# Design review: a minibinder for a metal-sensing repressor

A phenylalanine near the C terminus is the only aromatic residue in this site on the target, a metal-sensing transcriptional repressor from Cyanophyceae. Beside it lie leucine-rich helices, edged with charged residues and joined by a short loop.

Target sequence: MSTESHSHFSPSVHSHPHHHSEESLRAIVNRLSRIEGHVRGIKTMVQDSRPCPEVLIQIAAVRGALDRVARLILDEHLDKCVTRAAQEGRIDQELAELKAALDHFLG

Starting binder, 67 residues: SRKAFRKFRKAIELLIAKIKSSSGGSMSKSTVVKLVKALIKAFRKILDGDDDDDEAVEEFMKAIRAQ

Modelled complex:
Amino acid sequence: MSTESHSHFSPSVHSHPHHHSEESLRAIVNRLSRIEGHVRGIKTMVQDSRPCPEVLIQIAAVRGALDRVARLILDEHLDKCVTRAAQEGRIDQELAELKAALDHFLG
Amino acid sequence: SRKAFRKFRKAIELLIAKIKSSSGGSMSKSTVVKLVKALIKAFRKILDGDDDDDEAVEEFMKAIRAQ
Repeated sequence: MSTESHSHFSPSVHSHPHHHSEESLRAIVNRLSRIEGHVRGIKTMVQDSRPCPEVLIQIAAVRGALDRVARLILDEHLDKCVTRAAQEGRIDQELAELKAALDHFLG
Repeated sequence: SRKAFRKFRKAIELLIAKIKSSSGGSMSKSTVVKLVKALIKAFRKILDGDDDDDEAVEEFMKAIRAQ
């Protein structure tokens, strides 16, 4: 009698072809949570009267971390744009919305 | 860097203008998908911050002009 050893579940149901996976969203949220803590640390540095250059270095690090999050959000969004262009052809609207968001992001 | 994001925004603007300039919406869905994929390739190179930025922009512009 064979031991019941390995059950590989390979769901063929359309549950993850969606471009906005929970894993991707969770990774973005986790990075934002780290940035939140980093900003709280900068607040403490200011309260402790740390020197201006030290605080500015930490602010620059937070800006870099935010840019990386923006990169991840854009990567996921652009994958969605390819899927929609192949399926529905509403790419004009999505590109216009993306441009508007970048306008605000860049100021 | 912010310069990289500005170059990417410009690439988006050019793609939008190209789609609009296709009279009567004559641009096929497969062509739009090809150009969006080219935009994604340019995005990755521009935001990597390597010496490839100008080549990435030129390659994307060639794809736009070919259509």

Every structure here is computed, and every verdict on binding is a prediction drawn from a modelled interface rather than a measurement. Each round alters the reference, the best binder so far.

## The helical faces and their edges

Round 1 tries Ile16Met in the binder's first helix, where isoleucine rests against target Leu95 and Lys99. Against the reference, predicted binding is far worse. No reliable complex emerges, perhaps because flexible methionine fits less snugly than branched isoleucine.

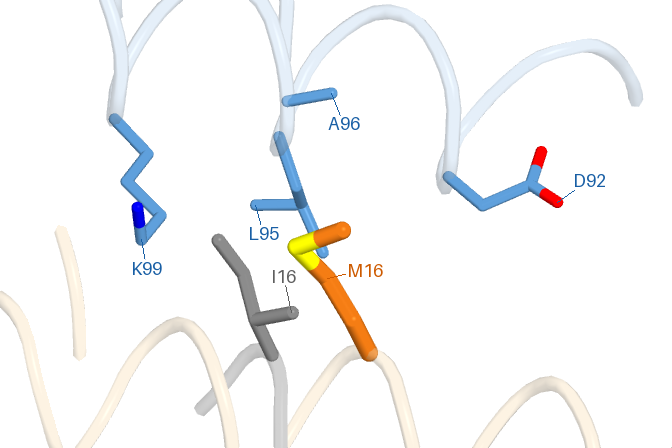
Ile16Met near target Leu95 and Lys99, with the old side chain gray, the new one orange and target residues blue. These views use one predicted model apiece and draw its polar contacts as dashes; only those that persist from model to model count as bonds in the text.

Round 2 makes Ile40Leu in the second helix, at a contact with target Leu78. With this replacement, the modelled interaction is reinforced, and the variant becomes the reference. Leucine keeps that contact, while binder Lys29 gains a hydrogen bond to the target's Gln87 backbone, and binder Lys29 and Val32 reach target Gly89. The altered branching may let the helix settle closer to the loop.

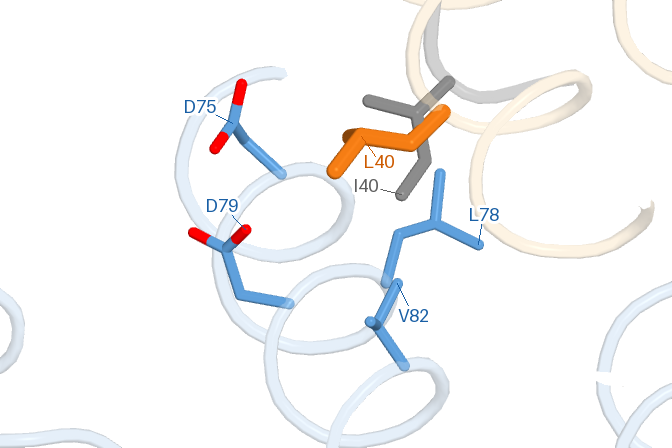
Ile40Leu beside target Leu78 and Val82.

Round 3 tests Arg44Tyr, at a second-helix arginine that forms salt bridges with target Asp75 and Asp79. The model reports severely impaired binding. The binder has no dependable placement, plausibly because neutral tyrosine cannot balance the acidic pair.

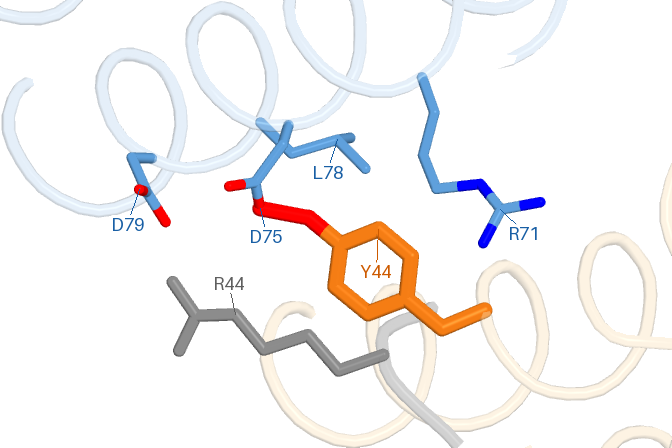
Arg44Tyr beside target Asp75 and Asp79.

Round 4 combines Lys29Phe + Phe43Lys in the second helix. The lysine meets target Ala86, Gln87 and Gly89; the phenylalanine lies against target Arg71, Leu74, Asp75 and Leu78. Under this pair, predicted affinity falls steeply. No convincing arrangement remains, and either the lost backbone hydrogen bond or a charge among leucines could be responsible.

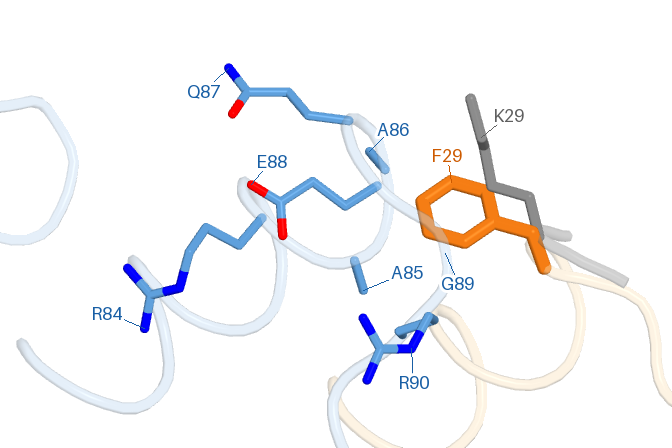
Lys29Phe laid onto the earlier design's pose, near target Ala86, Gln87 and Gly89.

Round 5 tries Ile16Gln at the contact with target Leu95 and Lys99. The replacement is expected to impair binding greatly. The model finds no trustworthy complex, suggesting that this reference depends on nonpolar packing here.

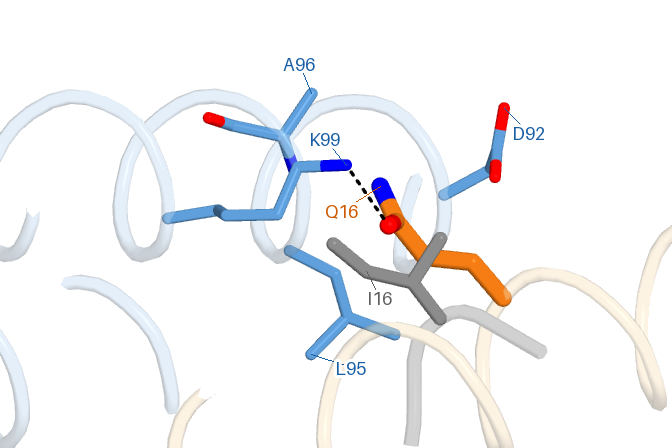
Ile16Gln beside target Leu95 and Lys99.

## The loop and its flanking helices

Round 6 pairs Ile19Thr + Val33Ile. The first-helix isoleucine only grazes target Ile91, Asp92 and Leu95, while the second-helix valine sits on target Ala85 and Ala86. The prediction is far worse than for the reference. Docking becomes uncertain, possibly through lost nonpolar surface at one position or crowding at the other.

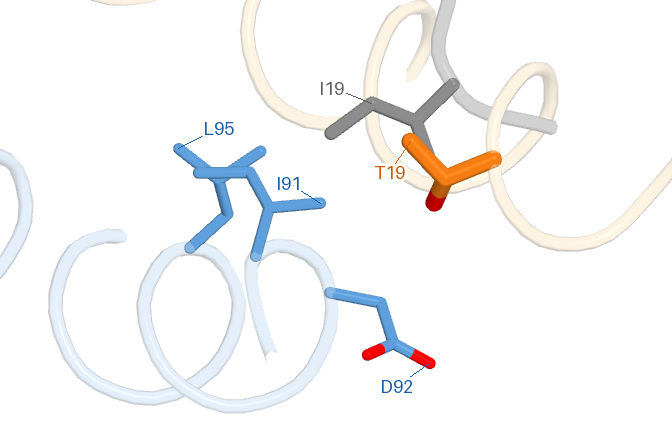
Ile19Thr near target Ile91, Asp92 and Leu95.

Round 7 makes Phe8Leu + Val36Ala. The first-helix phenylalanine touches target Leu78 and Leu102, and the second-helix valine touches target Cys81, Val82 and Ile91. Together, the replacements badly undermine the modelled interaction. No clear binding mode survives; shrinking both side chains may leave the interface underfilled.

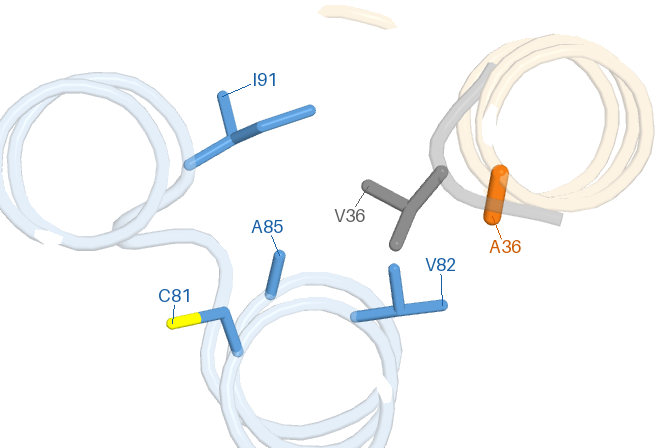
Val36Ala near target Cys81, Val82 and Ile91.

Round 8 tests Arg9Phe in the first helix, where arginine forms a salt bridge with target Asp103 and lies along target Leu102 and Leu106. Modelling indicates greatly impaired binding. The complex is unresolved, likely because a ring that could suit the leucines cannot replace the charge pairing.

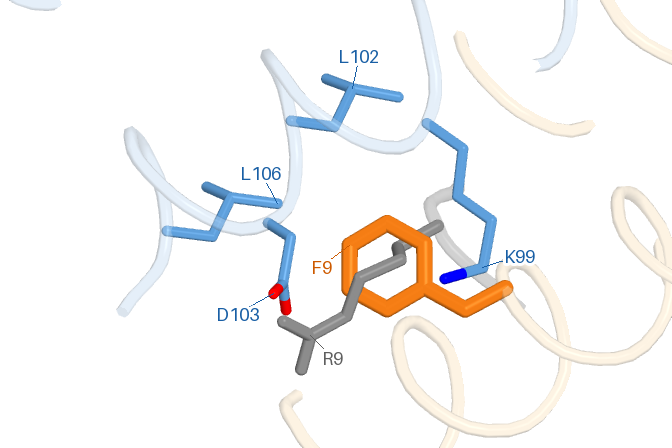
Arg9Phe near target Leu102, Asp103 and Leu106.

Round 9 puts Leu15Phe at a first-helix contact with target Leu95. Under this replacement, computed affinity drops sharply. The binder cannot be placed with confidence, and the rigid ring may be too bulky for the space.

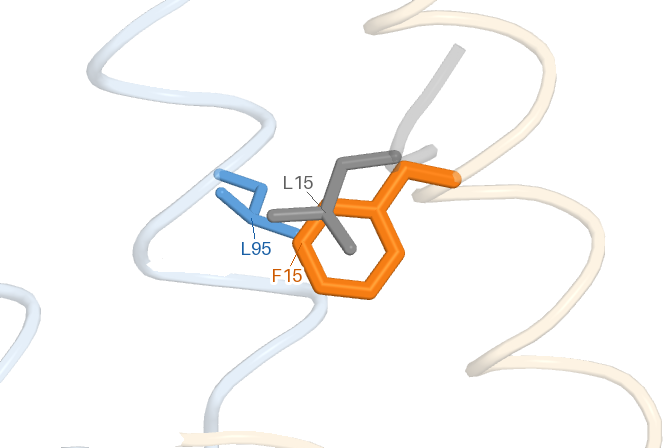
Leu15Phe beside target Leu95.

Round 10 tries Lys29Arg, where lysine touches target Ala86 and Gly89 and hydrogen-bonds to the target's Gln87 backbone. The replacement is predicted to improve binding and is carried forward. Arginine bonds to the backbones of both target Ala86 and Gln87, probably because its broad guanidinium group can serve several carbonyls. Elsewhere, binder Val32 gains target Arg90, and binder Arg2 loses target Leu106.

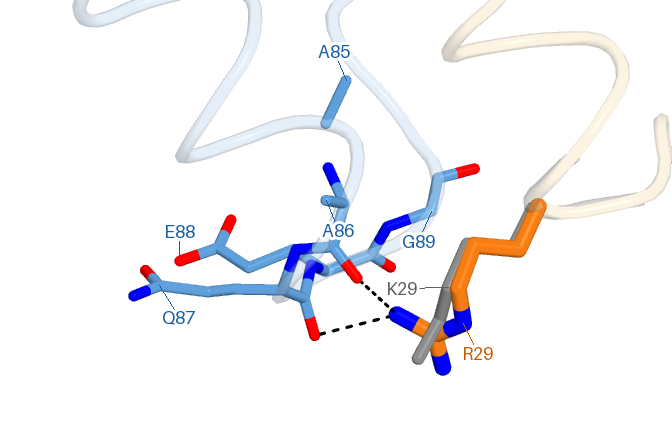
Lys29Arg near target Ala86, Gln87 and Gly89.

## The Leu95 patch and the Arg71 edge

Round 11 applies Ile16Gln to the updated reference, whose isoleucine touches target Leu95. The computed result is far worse. Again no reliable complex forms, so the extra hydrogen bond near the loop apparently cannot offset a polar residue here.

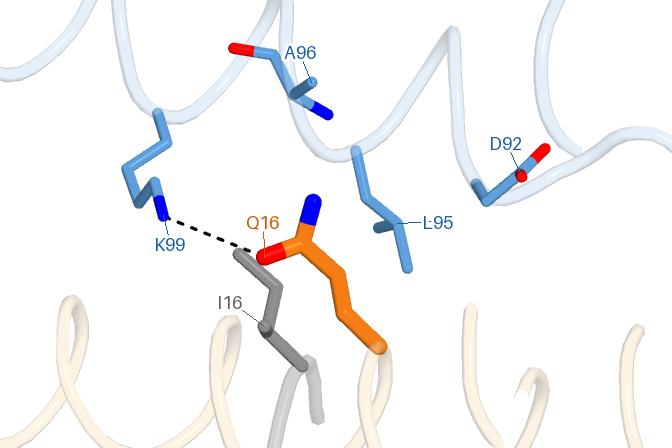
Ile16Gln near target Asp92, Leu95 and Lys99.

Round 12 combines Val36Ala + Leu47Met in the second helix. The valine meets target Cys81, Val82 and Ile91, and the leucine meets target Arg71. Owing to this pair, the predicted interaction strengthens, and both replacements enter the reference. Alanine retains only target Val82 and methionine stays on target Arg71, while binder Ile19 and Leu39 gain target Ile91 and Leu78, respectively. The smaller residue may let its neighbours approach, although neither replacement can be credited alone.

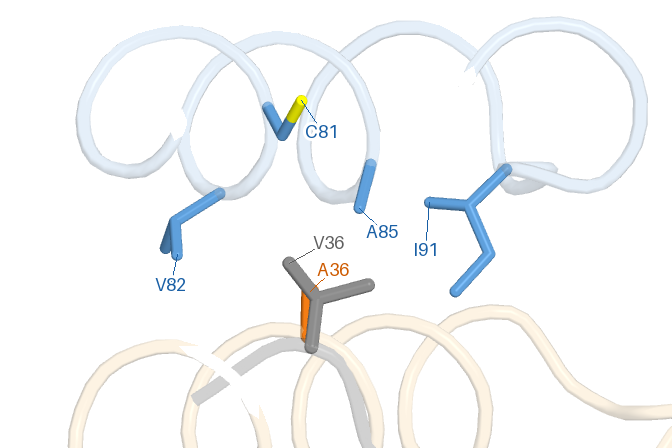
Val36Ala beside target Val82, Ala85 and Ile91.

Round 13 tests Ile16Gln + Ser30Ala. The isoleucine rests on target Leu95 and Lys99, and the serine has no lasting target contact. The model gives essentially unaltered binding, so the reference stays. Glutamine touches target Leu95 and hydrogen-bonds to target Lys99, while alanine finds no steady partner. Other contacts shift: binder Arg2, for example, loses its salt bridge to target Asp67 and bonds to the target's Leu106 backbone. The new tolerance for glutamine could come from round 12's replacements or from Ser30Ala.

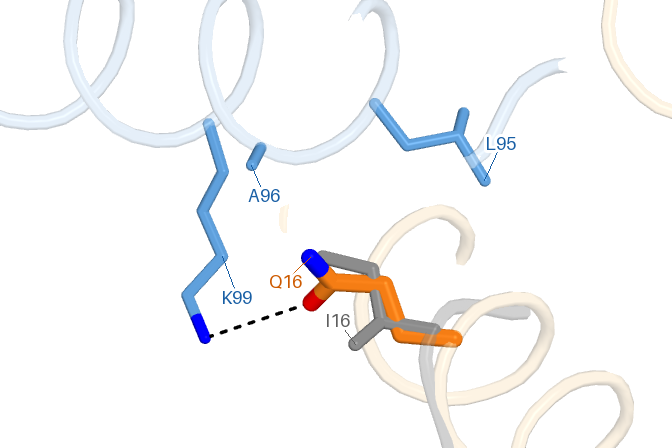
Ile16Gln near target Leu95, Ala96 and Lys99.

Round 14 makes Leu35Trp + Met47Trp in the second helix, where leucine brushes target Ile91 and methionine lies on target Arg71. Under these replacements, predicted affinity moves far downward. Binder Trp35 makes no steady contact, whereas binder Trp47 spreads over target Arg71, Leu72 and Asp75. Binder Phe5 loses target Asp67 and Ala70, and binder Arg2 loses target Phe105, suggesting that the added bulk displaces the first helix.

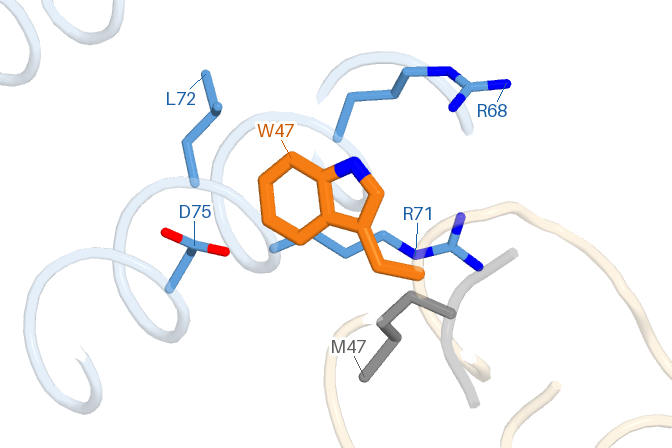
Met47Trp near target Arg71, Leu72 and Asp75.

## From Leu74 to the loop

Round 15 tries Phe43Ile, at the ring that covers target Arg71, Leu74, Asp75 and Leu78. The replacement is expected to weaken binding severely. No dependable pose results; isoleucine is nonpolar too, but presumably lacks the ring's reach and flat surface.

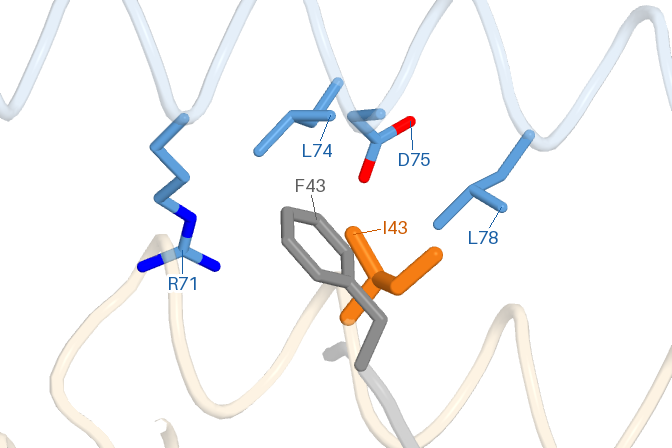
Phe43Ile laid onto the earlier design's pose, near target Arg71, Leu74, Asp75 and Leu78.

Round 16 pairs Glu13Asp + Arg29Ile. The first-helix glutamate lies against target Lys99, and the arginine bonds to the backbones of target Ala86 and Gln87. Relative to the reference, predicted binding is far worse. The placement is uncertain. Isoleucine's side chain cannot donate those hydrogen bonds, though the shorter acid may also contribute.

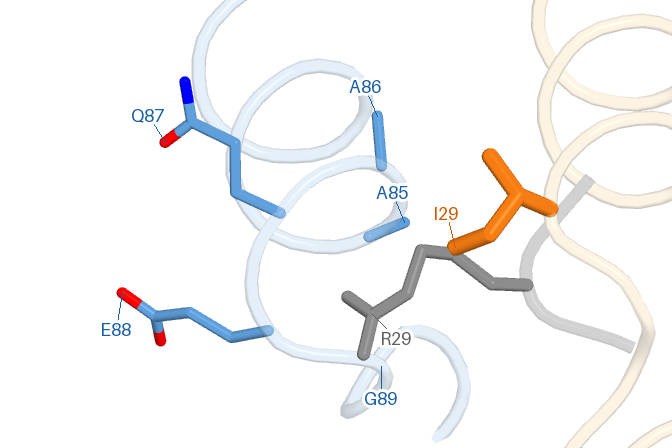
Arg29Ile near target Ala86, Gln87 and Gly89.

Round 17 tests Val32Thr + Leu40Trp. The valine nestles against target Ala85, Gly89, Arg90 and Ile91, and the leucine against target Leu78 and Val82. With this pair, the modelled interaction is heavily undermined. No credible complex appears, which could reflect an oversized ring, a poorly satisfied hydroxyl, or both.

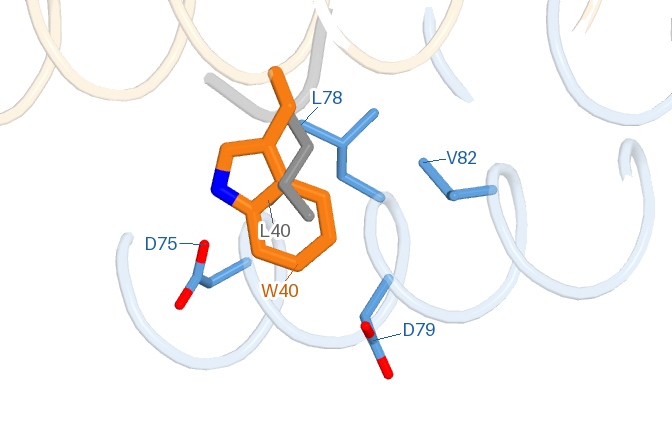
Leu40Trp beside target Leu78 and Val82.

## The whole interface

The best design is that of round 12. It carries Lys29Arg + Val36Ala + Ile40Leu + Leu47Met and is predicted to bind far better than the start, with a confidently modelled interface.

Final sequence: SRKAFRKFRKAIELLIAKIKSSSGGSMSRSTVVKLAKALLKAFRKIMDGDDDDDEAVEEFMKAIRAQ

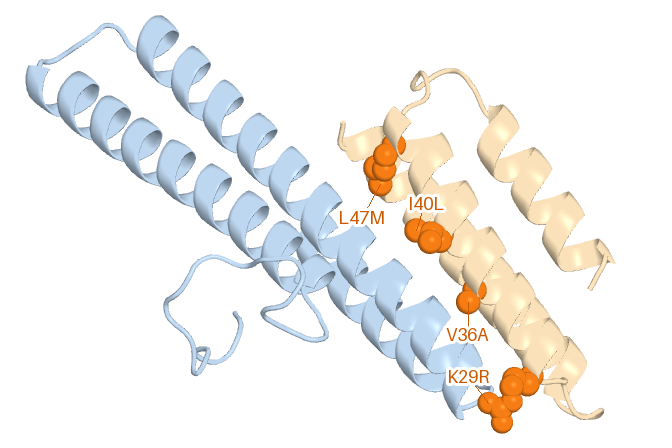
The final complex, with the target pale blue, the binder pale orange and side chains that differ from the start as orange spheres.

The predictions favor a closely fitted nonpolar center. Binder Phe5, Phe8, Leu40 and Phe43 cover the target surface around Leu74, Leu78, Leu102 and Phe105, while binder Leu15 and Ile16 cover target Leu95. Alanine at binder position 36 is favored together with methionine at 47.

Around that center, they favor arginines: binder Arg9 for target Asp103, binder Arg44 for target Asp75 and Asp79, and binder Arg29 for the backbone leading into the target's loop.

They disfavor trading those salt bridges for aromatic rings, shrinking binder Phe43 to isoleucine, or enlarging binder Leu15 to phenylalanine. Tryptophans in the second helix also fare poorly, although they appear only in paired replacements. At binder position 16, isoleucine remains the safest predicted choice, since glutamine is tolerated in just one background and brings no gain there.